Biochemist: The target is a DUF3876 domain-containing protein from Bacteroidales: MKRKINHPNTPRLMKRIKKDYLFFNLFSIVGTWESINLNPTVIIYRNDKEYLLSIIYVSETTKQASPATYEIQQDGSQYFIATASKRLYVDYDSAKDVLSISSLGDYLRN

The starting binder is a 122-residue nanobody: DVQLVESGGGLVQPGGSLRLSCAASGFTLNNYLVGWFRQAPGKEREFIGAILVLAGAAFYAVSVKGRFTISRDNSKNTLYLQMNSLRPEDTAVYYCAAEELVPGKQTTNPYWGQGTLVTVSS

The predicted pose of the binder on its target:
């Protein structure tokens, strides 16, 4: 039993483990996030009732900060933001404290 | 009558510190990103850092990270830029700018202050 303990119904348990492992609370990702891919800074925060994600663009030519702000929405077990062109999915690896946003890649907590 | 007014500039020696203020009138800063910028004579304007006021979350350009801090007093419509370990290269006119956060949109029309001069010299 030490070899494969406490898996009396493996398919159902594996579903629960994968679901729980893939799920996170949005409160856990509140903060300032810096890209490892030289993409703009991302800030995740809440107002009274909503979690918001702001991508902070700084123009190379005008040096103006130009925030793009989105409500974090949920589709089943996945979180996403809806940009004008596509959805960007927001994922979080709690063991490594790494945020991932679709094509924007990985972020480290500031 | 929307205004941003910077203040607190002046002459300071290298290694010194200075605190700038950015006061808003005619609107509240809660739903804004407020950035700090500087422009030295003959140079392009440089982004220093910004704060999402509602979140209390700030971030900084590499050139000032660890030396400059942006903060807000809870009771004031005013933001501060604390500048430590100042260098002659920090000599510039410092500006704040406030950009409204509108969910679903990327906003590009900030309000700018008039600037405050910081001179770092022996």
């Amino acid at each position: 039993m030490k070899r494969k303990i406490n898996h009396p119904n493996t398919p159902r348990l594996m579903k629960r483990i994968k679901k729980d492992y893939l799920f996170f609370n949005l409160f856990s990702i509140v903060g300032t996030w810096e890209s490892i891919n030289l993409n703009p800074t991302v800030i995740i925060y809440r107002n009274d009732k909503e979690y918001l994600l702001s991508i902070i663009y700084v123009s190379e030519t005008t040096k103006q900060a130009s925030p793009a702000t989105y409500e974090i929405q949920q589709d089943g077990s996945q979180y996403f933001i809806a940009t004008a062109s596509k959805r960007l999915y927001v994922d979080y690896d709690s063991a490594k404290d790494v945020l991932s946003i679709s094509s924007l890649g990985d972020y480290l907590r500031n | 009558d929307v205004q941003l007014v910077e203040s607190g500039g002046g002459l300071v020696q290298p290694g010194g510190s200075l605190r700038l203020s950015c006061a808003a009138s005619g609107f509240t800063l809660n739903n804004y990103l407020v950035g700090w910028f500087r422009q030295a004579p003959g140079k392009e304007r440089e982004f220093i850092g910004a704060i999402l006021v509602l979140a209390g979350a700030a971030f900084y350009a590499v050139s000032v990270k660890g030396r400059f801090t942006i903060s807000r007093d809870n009771s004031k419509n005013t933001l501060y830029l604390q500048m430590n370990s100042l260098r002659p290269e920090d000599t510039a006119v410092y500006y704040c700018a406030a950009e409204e956060l509108v969910p679903g949109k990327q906003t590009t029309n900030p309000y700018w202050g008039q600037g405050t001069l910081v001179t770092v010299s022996s």

Numbering each chain sequentially, where do they meet?

Structural biologist: Mostly along the target's strands. The binder's CDR2 loop covers target Ile43 and Tyr45, CDR1 meets Ile56 and Pro67, and CDR3 follows Ser66 to Thr69. The binder's framework reaches target Val58, Lys63 and Gln64. All structures and effects on binding here are computed, not measured.

Biochemist: Each candidate faces the reference, the best design so far. True or false: mutating binder alanine 55 to glycine and proline 110 to isoleucine strengthens predicted binding.

Structural biologist: False; predicted binding weakens. Ala55 rests against target Tyr45, while Pro110 grazes target Gln64. Glycine may sacrifice contact, but this candidate has no reliable pose, and neither mutation is isolated.

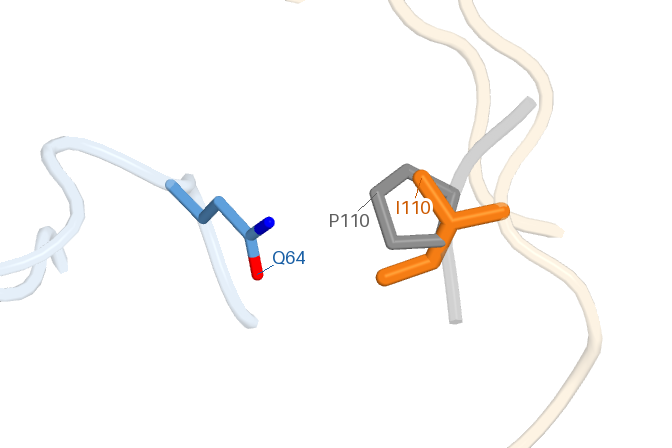
Proline 110 to isoleucine, overlaid on the reference pose near target Gln64, with the old side chain gray, the new orange and the target blue. In every panel, a dashed line is a polar contact in that particular model; the text follows the consensus of the predictions, so the two can differ.

Biochemist: Would the candidate with proline 103 to asparagine and lysine 105 to tyrosine be predicted to bind weaker or stronger?

Structural biologist: Weaker, the prediction says. Both original residues lightly touch the target around Thr69. The new contacts are uncertain, though losing proline's rigidity could unsettle CDR3.

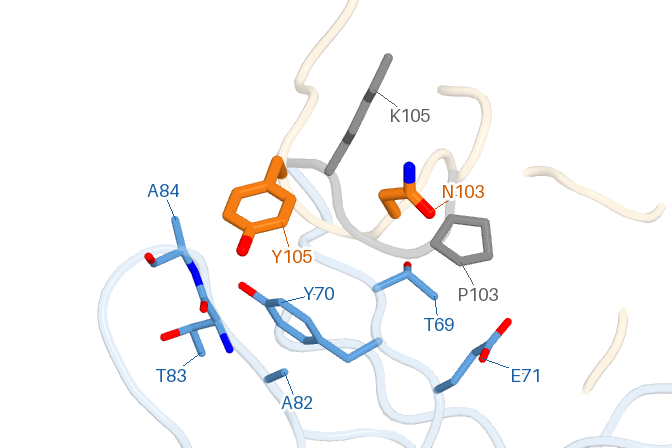
Proline 103 to asparagine and lysine 105 to tyrosine, overlaid near target Thr69, Tyr70 and Glu71.

Biochemist: Would valine 102 to isoleucine be a step backward?

Structural biologist: No, more like standing still in the model. Either side chain only brushes target Thr69, so the extra carbon probably finds little to grip. Valine stays.

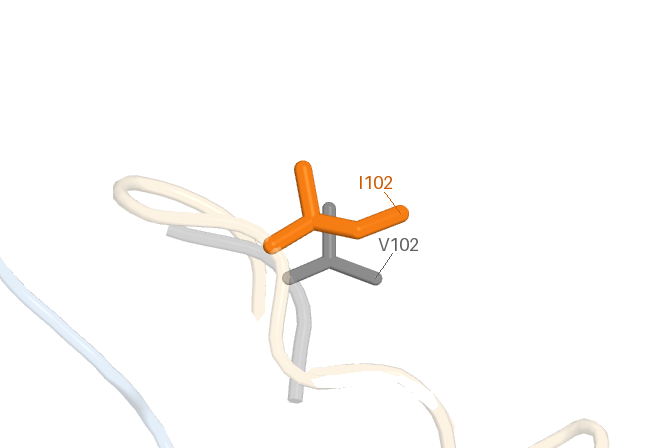
Valine 102 to isoleucine, with no target residue close enough to draw.

Biochemist: What's the effect of glycine 104 to serine?

Structural biologist: Negative, by prediction. Gly104 makes a backbone-to-backbone hydrogen bond with target Thr69. Serine could in principle keep it, and without a dependable pose the loss is unexplained.

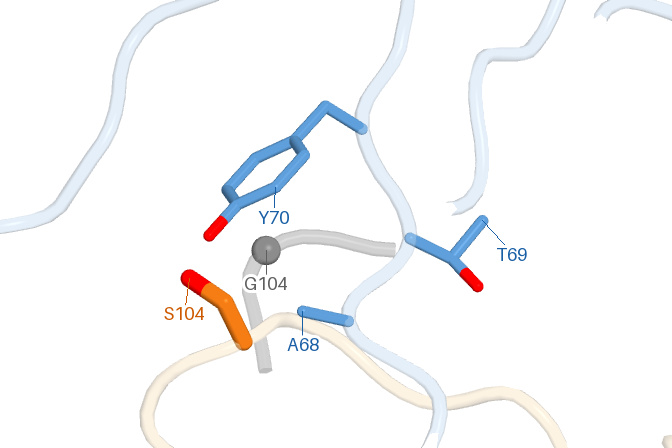
Glycine 104 to serine, overlaid near target Ala68, Thr69 and Tyr70.

Biochemist: True or false: leucine 33 to arginine strengthens computed binding.

Structural biologist: False; modelled binding gets weaker. Leu33 in CDR1 sits against target Ile56 and Pro67. Arginine's placement is uncertain, but its charge probably suits that nonpolar patch poorly.

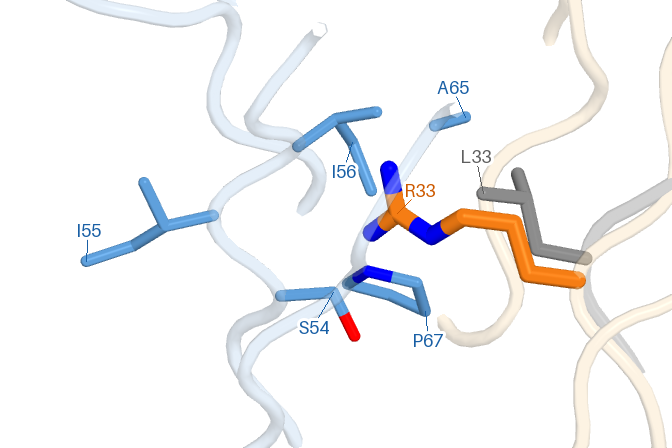
Leucine 33 to arginine, overlaid near target Ile56, Ala65 and Pro67.

Biochemist: Is predicted binding weaker or stronger with binder leucine 52 to phenylalanine?

Structural biologist: Weaker is the expectation. This leucine nestles against target Ile43 and Tyr45. A larger, rigid ring may fit badly there, although no trustworthy pose confirms that.

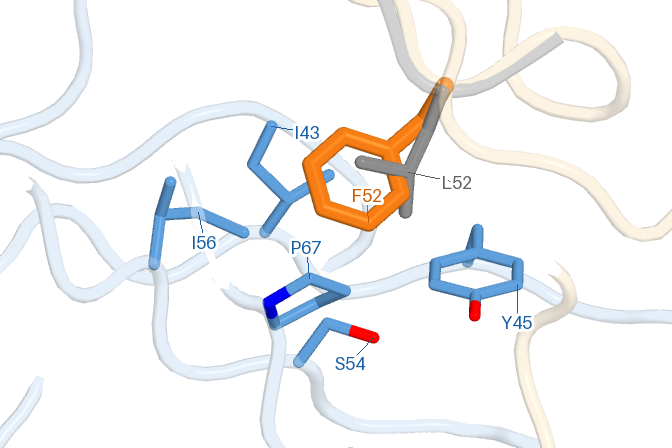
Binder leucine 52 to phenylalanine, near target Ile43, Tyr45 and Ile56.

Biochemist: Would alanine 55 to leucine with proline 103 to glycine be a step backward?

Structural biologist: Yes, predicted binding worsens. Leucine might crowd target Tyr45, or glycine might slacken CDR3 beside target Thr69. The new geometry is too uncertain to decide.

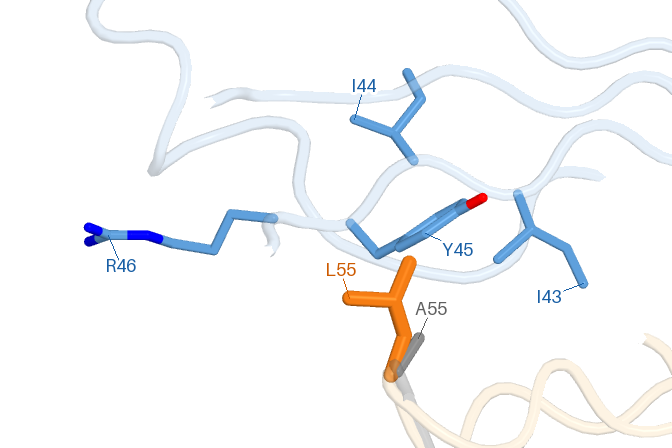
Alanine 55 to leucine, overlaid near target Ile43, Tyr45 and Arg46.

Biochemist: What's the effect of alanine 55 to lysine with alanine 57 to arginine?

Structural biologist: Negative, computationally. These alanines lie against target Tyr45 and Ile43, respectively. Long, charged replacements are plausibly hard to accommodate, though their contacts remain unresolved.

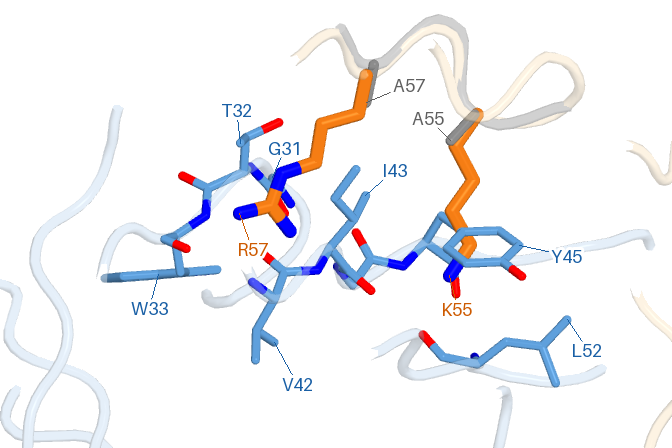
Alanine 55 to lysine and alanine 57 to arginine, overlaid near target Thr32, Ile43 and Tyr45.

Biochemist: True or false: alanine 58 to serine with glycine 104 to alanine strengthens modelled binding.

Structural biologist: False; binding is expected to weaken. Ala58 skims target Thr32, and Gly104 bonds to target Thr69. No convincing pose shows which mutation matters.

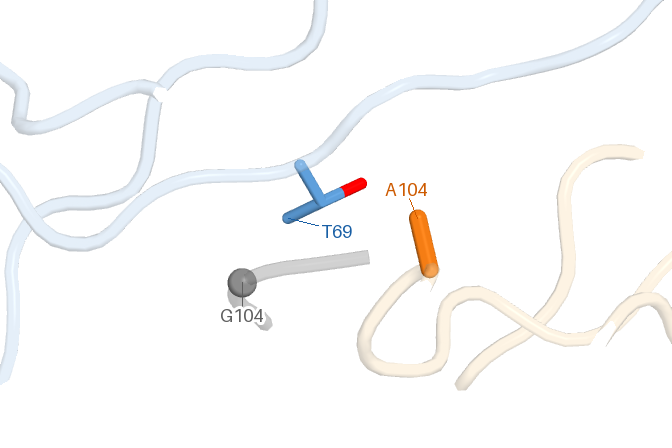
Glycine 104 to alanine, overlaid near target Thr69.

Biochemist: Would the leucine 101 to tyrosine candidate be expected to bind weaker or stronger?

Structural biologist: Weaker, as modelled. Leu101 in CDR3 makes nonpolar contact with target Pro67. Tyrosine cannot be placed reliably, but its ring may disturb that fit.

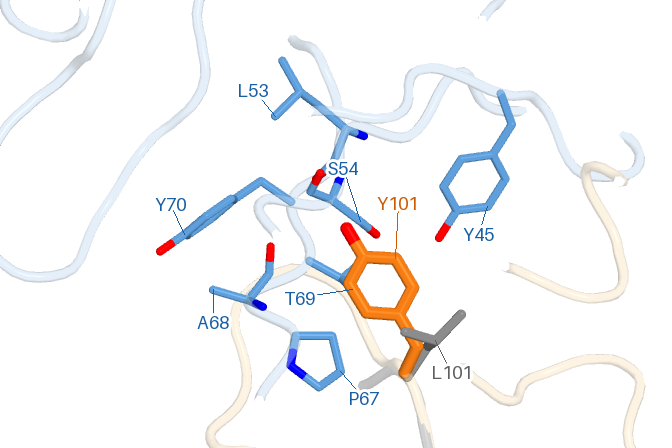
Leucine 101 to tyrosine, overlaid near target Tyr45, Ser54 and Pro67.

Biochemist: Would glycine 104 to phenylalanine be a step backward?

Structural biologist: Yes, computed binding worsens. A bulky ring might disrupt the backbone pairing with target Thr69, though the resulting arrangement is unclear.

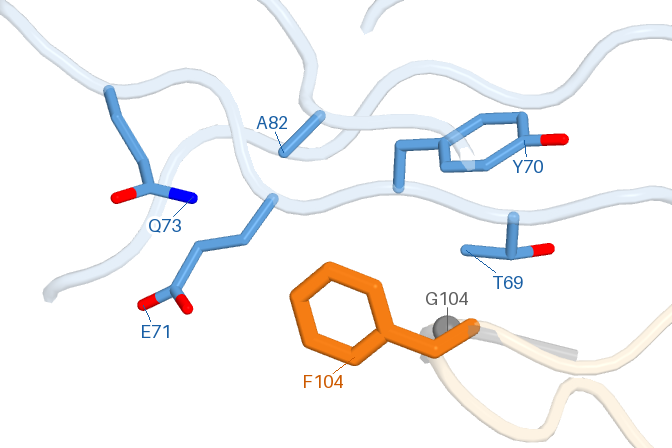
Glycine 104 to phenylalanine, near target Thr69, Tyr70 and Glu71.

Biochemist: What's the effect of valine 102 to threonine with glycine 104 to asparagine?

Structural biologist: Negative, in the model. Both add polar groups where the reference meets target Thr69. With no credible pose, contacts cannot apportion the loss.

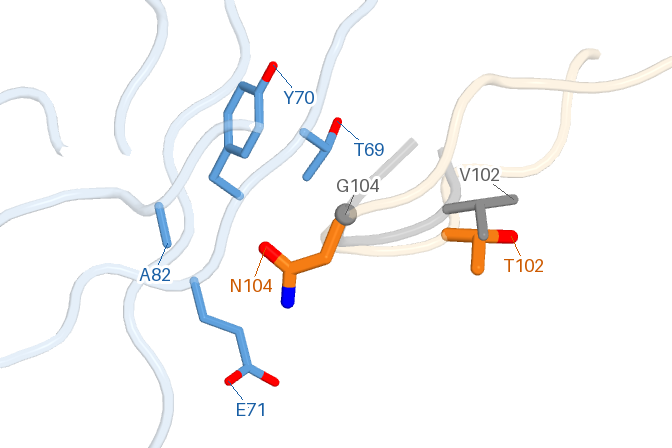
Valine 102 to threonine and glycine 104 to asparagine, near target Thr69, Tyr70 and Glu71.

Biochemist: True or false: leucine 101 to histidine with proline 103 to histidine strengthens computed binding.

Structural biologist: False; predicted binding drops. The histidines' positions are uncertain, but they may cost nonpolar contact with target Pro67, loop rigidity, or both. The starting design remains the reference.

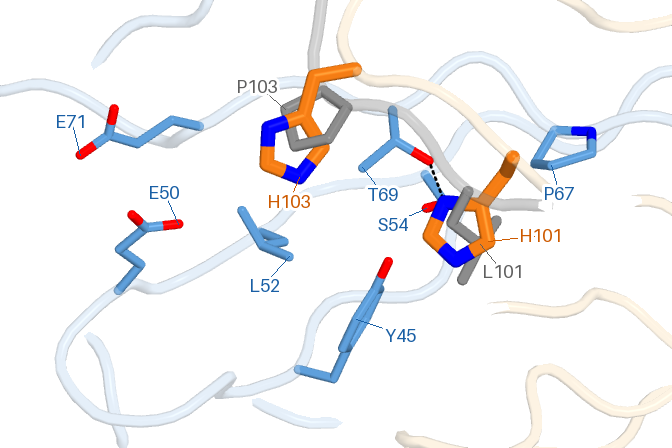
Leucine 101 and proline 103 to histidine, near target Tyr45, Pro67 and Glu71.

Biochemist: Would the candidate with leucine 54 to isoleucine and glycine 104 to asparagine be predicted to bind weaker or stronger?

Structural biologist: Far stronger, by prediction. Ile54 retains leucine's contacts with target Tyr45 and Asn47. Asn104 keeps the backbone bond to target Thr69 and adds a hydrogen bond to target Glu71's backbone. Binder Thr108 also gains a backbone hydrogen bond to target Gln64.

Asparagine's amide may anchor CDR3, yet it loses alongside binder Thr102. Perhaps threonine is harmful there, or Ile54 contributes here; none of these is tested alone. Ile54 and Asn104 both enter the reference.

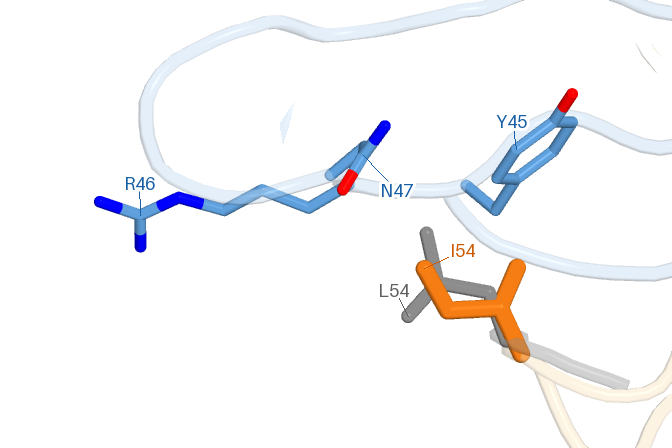
Leucine 54 to isoleucine, near target Tyr45, Arg46 and Asn47.

Biochemist: Would alanine 55 to glutamate with valine 102 to isoleucine be a step backward?

Structural biologist: Yes, modelled binding worsens sharply. Glu55 still meets target Tyr45 and reaches Val30. Despite gains elsewhere, binder Ala57 loses target Ile43, and binder Phe47 loses target Val58. Ile102 again only brushes target Thr69 and is neutral in the starting design, so suspicion falls on glutamate's charge against a largely nonpolar surface.

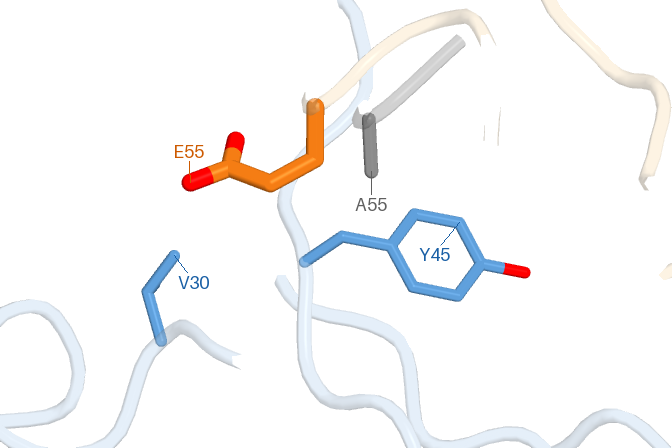
Alanine 55 to glutamate, near target Val30 and Tyr45.

Biochemist: What's the effect of leucine 33 to phenylalanine?

Structural biologist: Positive, computationally. The ring keeps target Ile56 and Pro67 and adds Ala65, plausibly covering that nonpolar patch better. Binder Phe47 trades target Val58 for Lys63, Gln64 and Ala65. Binder Phe37 loses target Lys63, and binder Arg45 loses a hydrogen bond to target Thr62's backbone. Phe33 joins the reference.

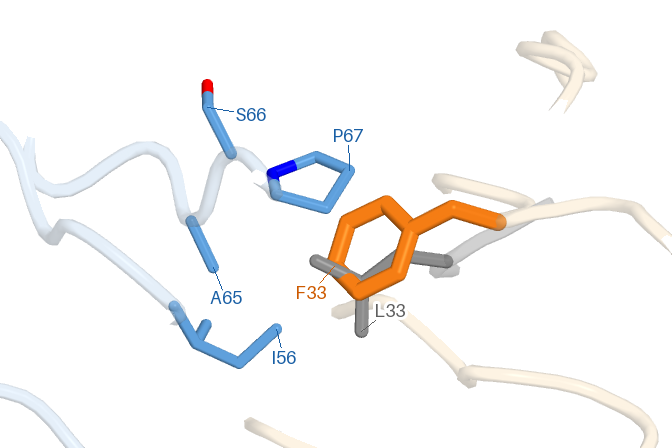
Leucine 33 to phenylalanine, near target Ile56, Ala65 and Pro67.

Biochemist: Which candidate ranks best overall?

Structural biologist: The one carrying Phe33, Ile54 and Asn104, with a confidently modelled interface and far better predicted binding than the start: DVQLVESGGGLVQPGGSLRLSCAASGFTLNNYFVGWFRQAPGKEREFIGAILVIAGAAFYAVSVKGRFTISRDNSKNTLYLQMNSLRPEDTAVYYCAAEELVPNKQTTNPYWGQGTLVTVSS

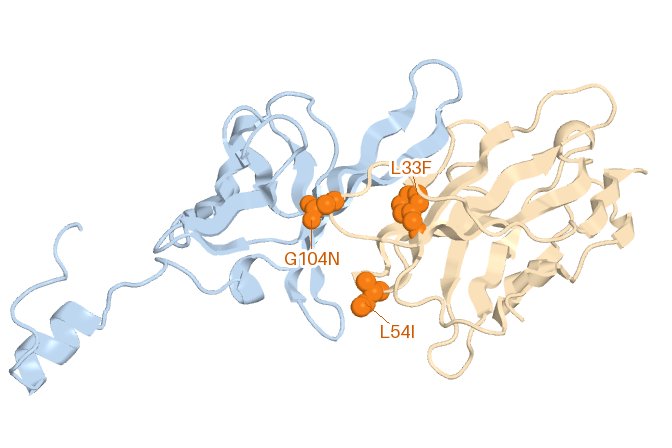
The final complex, target pale blue and binder pale orange, with side chains that differ from the start as orange spheres.

Biochemist: What does this target want from a binder?

Structural biologist: The predictions favor nonpolar coverage of its strands: Phe33 over target Ile56, Ala65 and Pro67; binder Leu52, Ile54, Ala57 and Phe59 around target Ile43 and Tyr45; and framework Phe37 and Phe47 beside target Gln64. In CDR3, they favor Leu101 against target Tyr45 and Pro67, rigid Pro103, and Asn104 pairing with target Thr69's backbone, at least alongside Ile54.

They disfavor arginine at binder position 33, aromatic rings at 52 and 101, and serine or phenylalanine at 104. Small alanines look safest at 55 and 57, and charge risky, although that evidence comes only from paired mutations.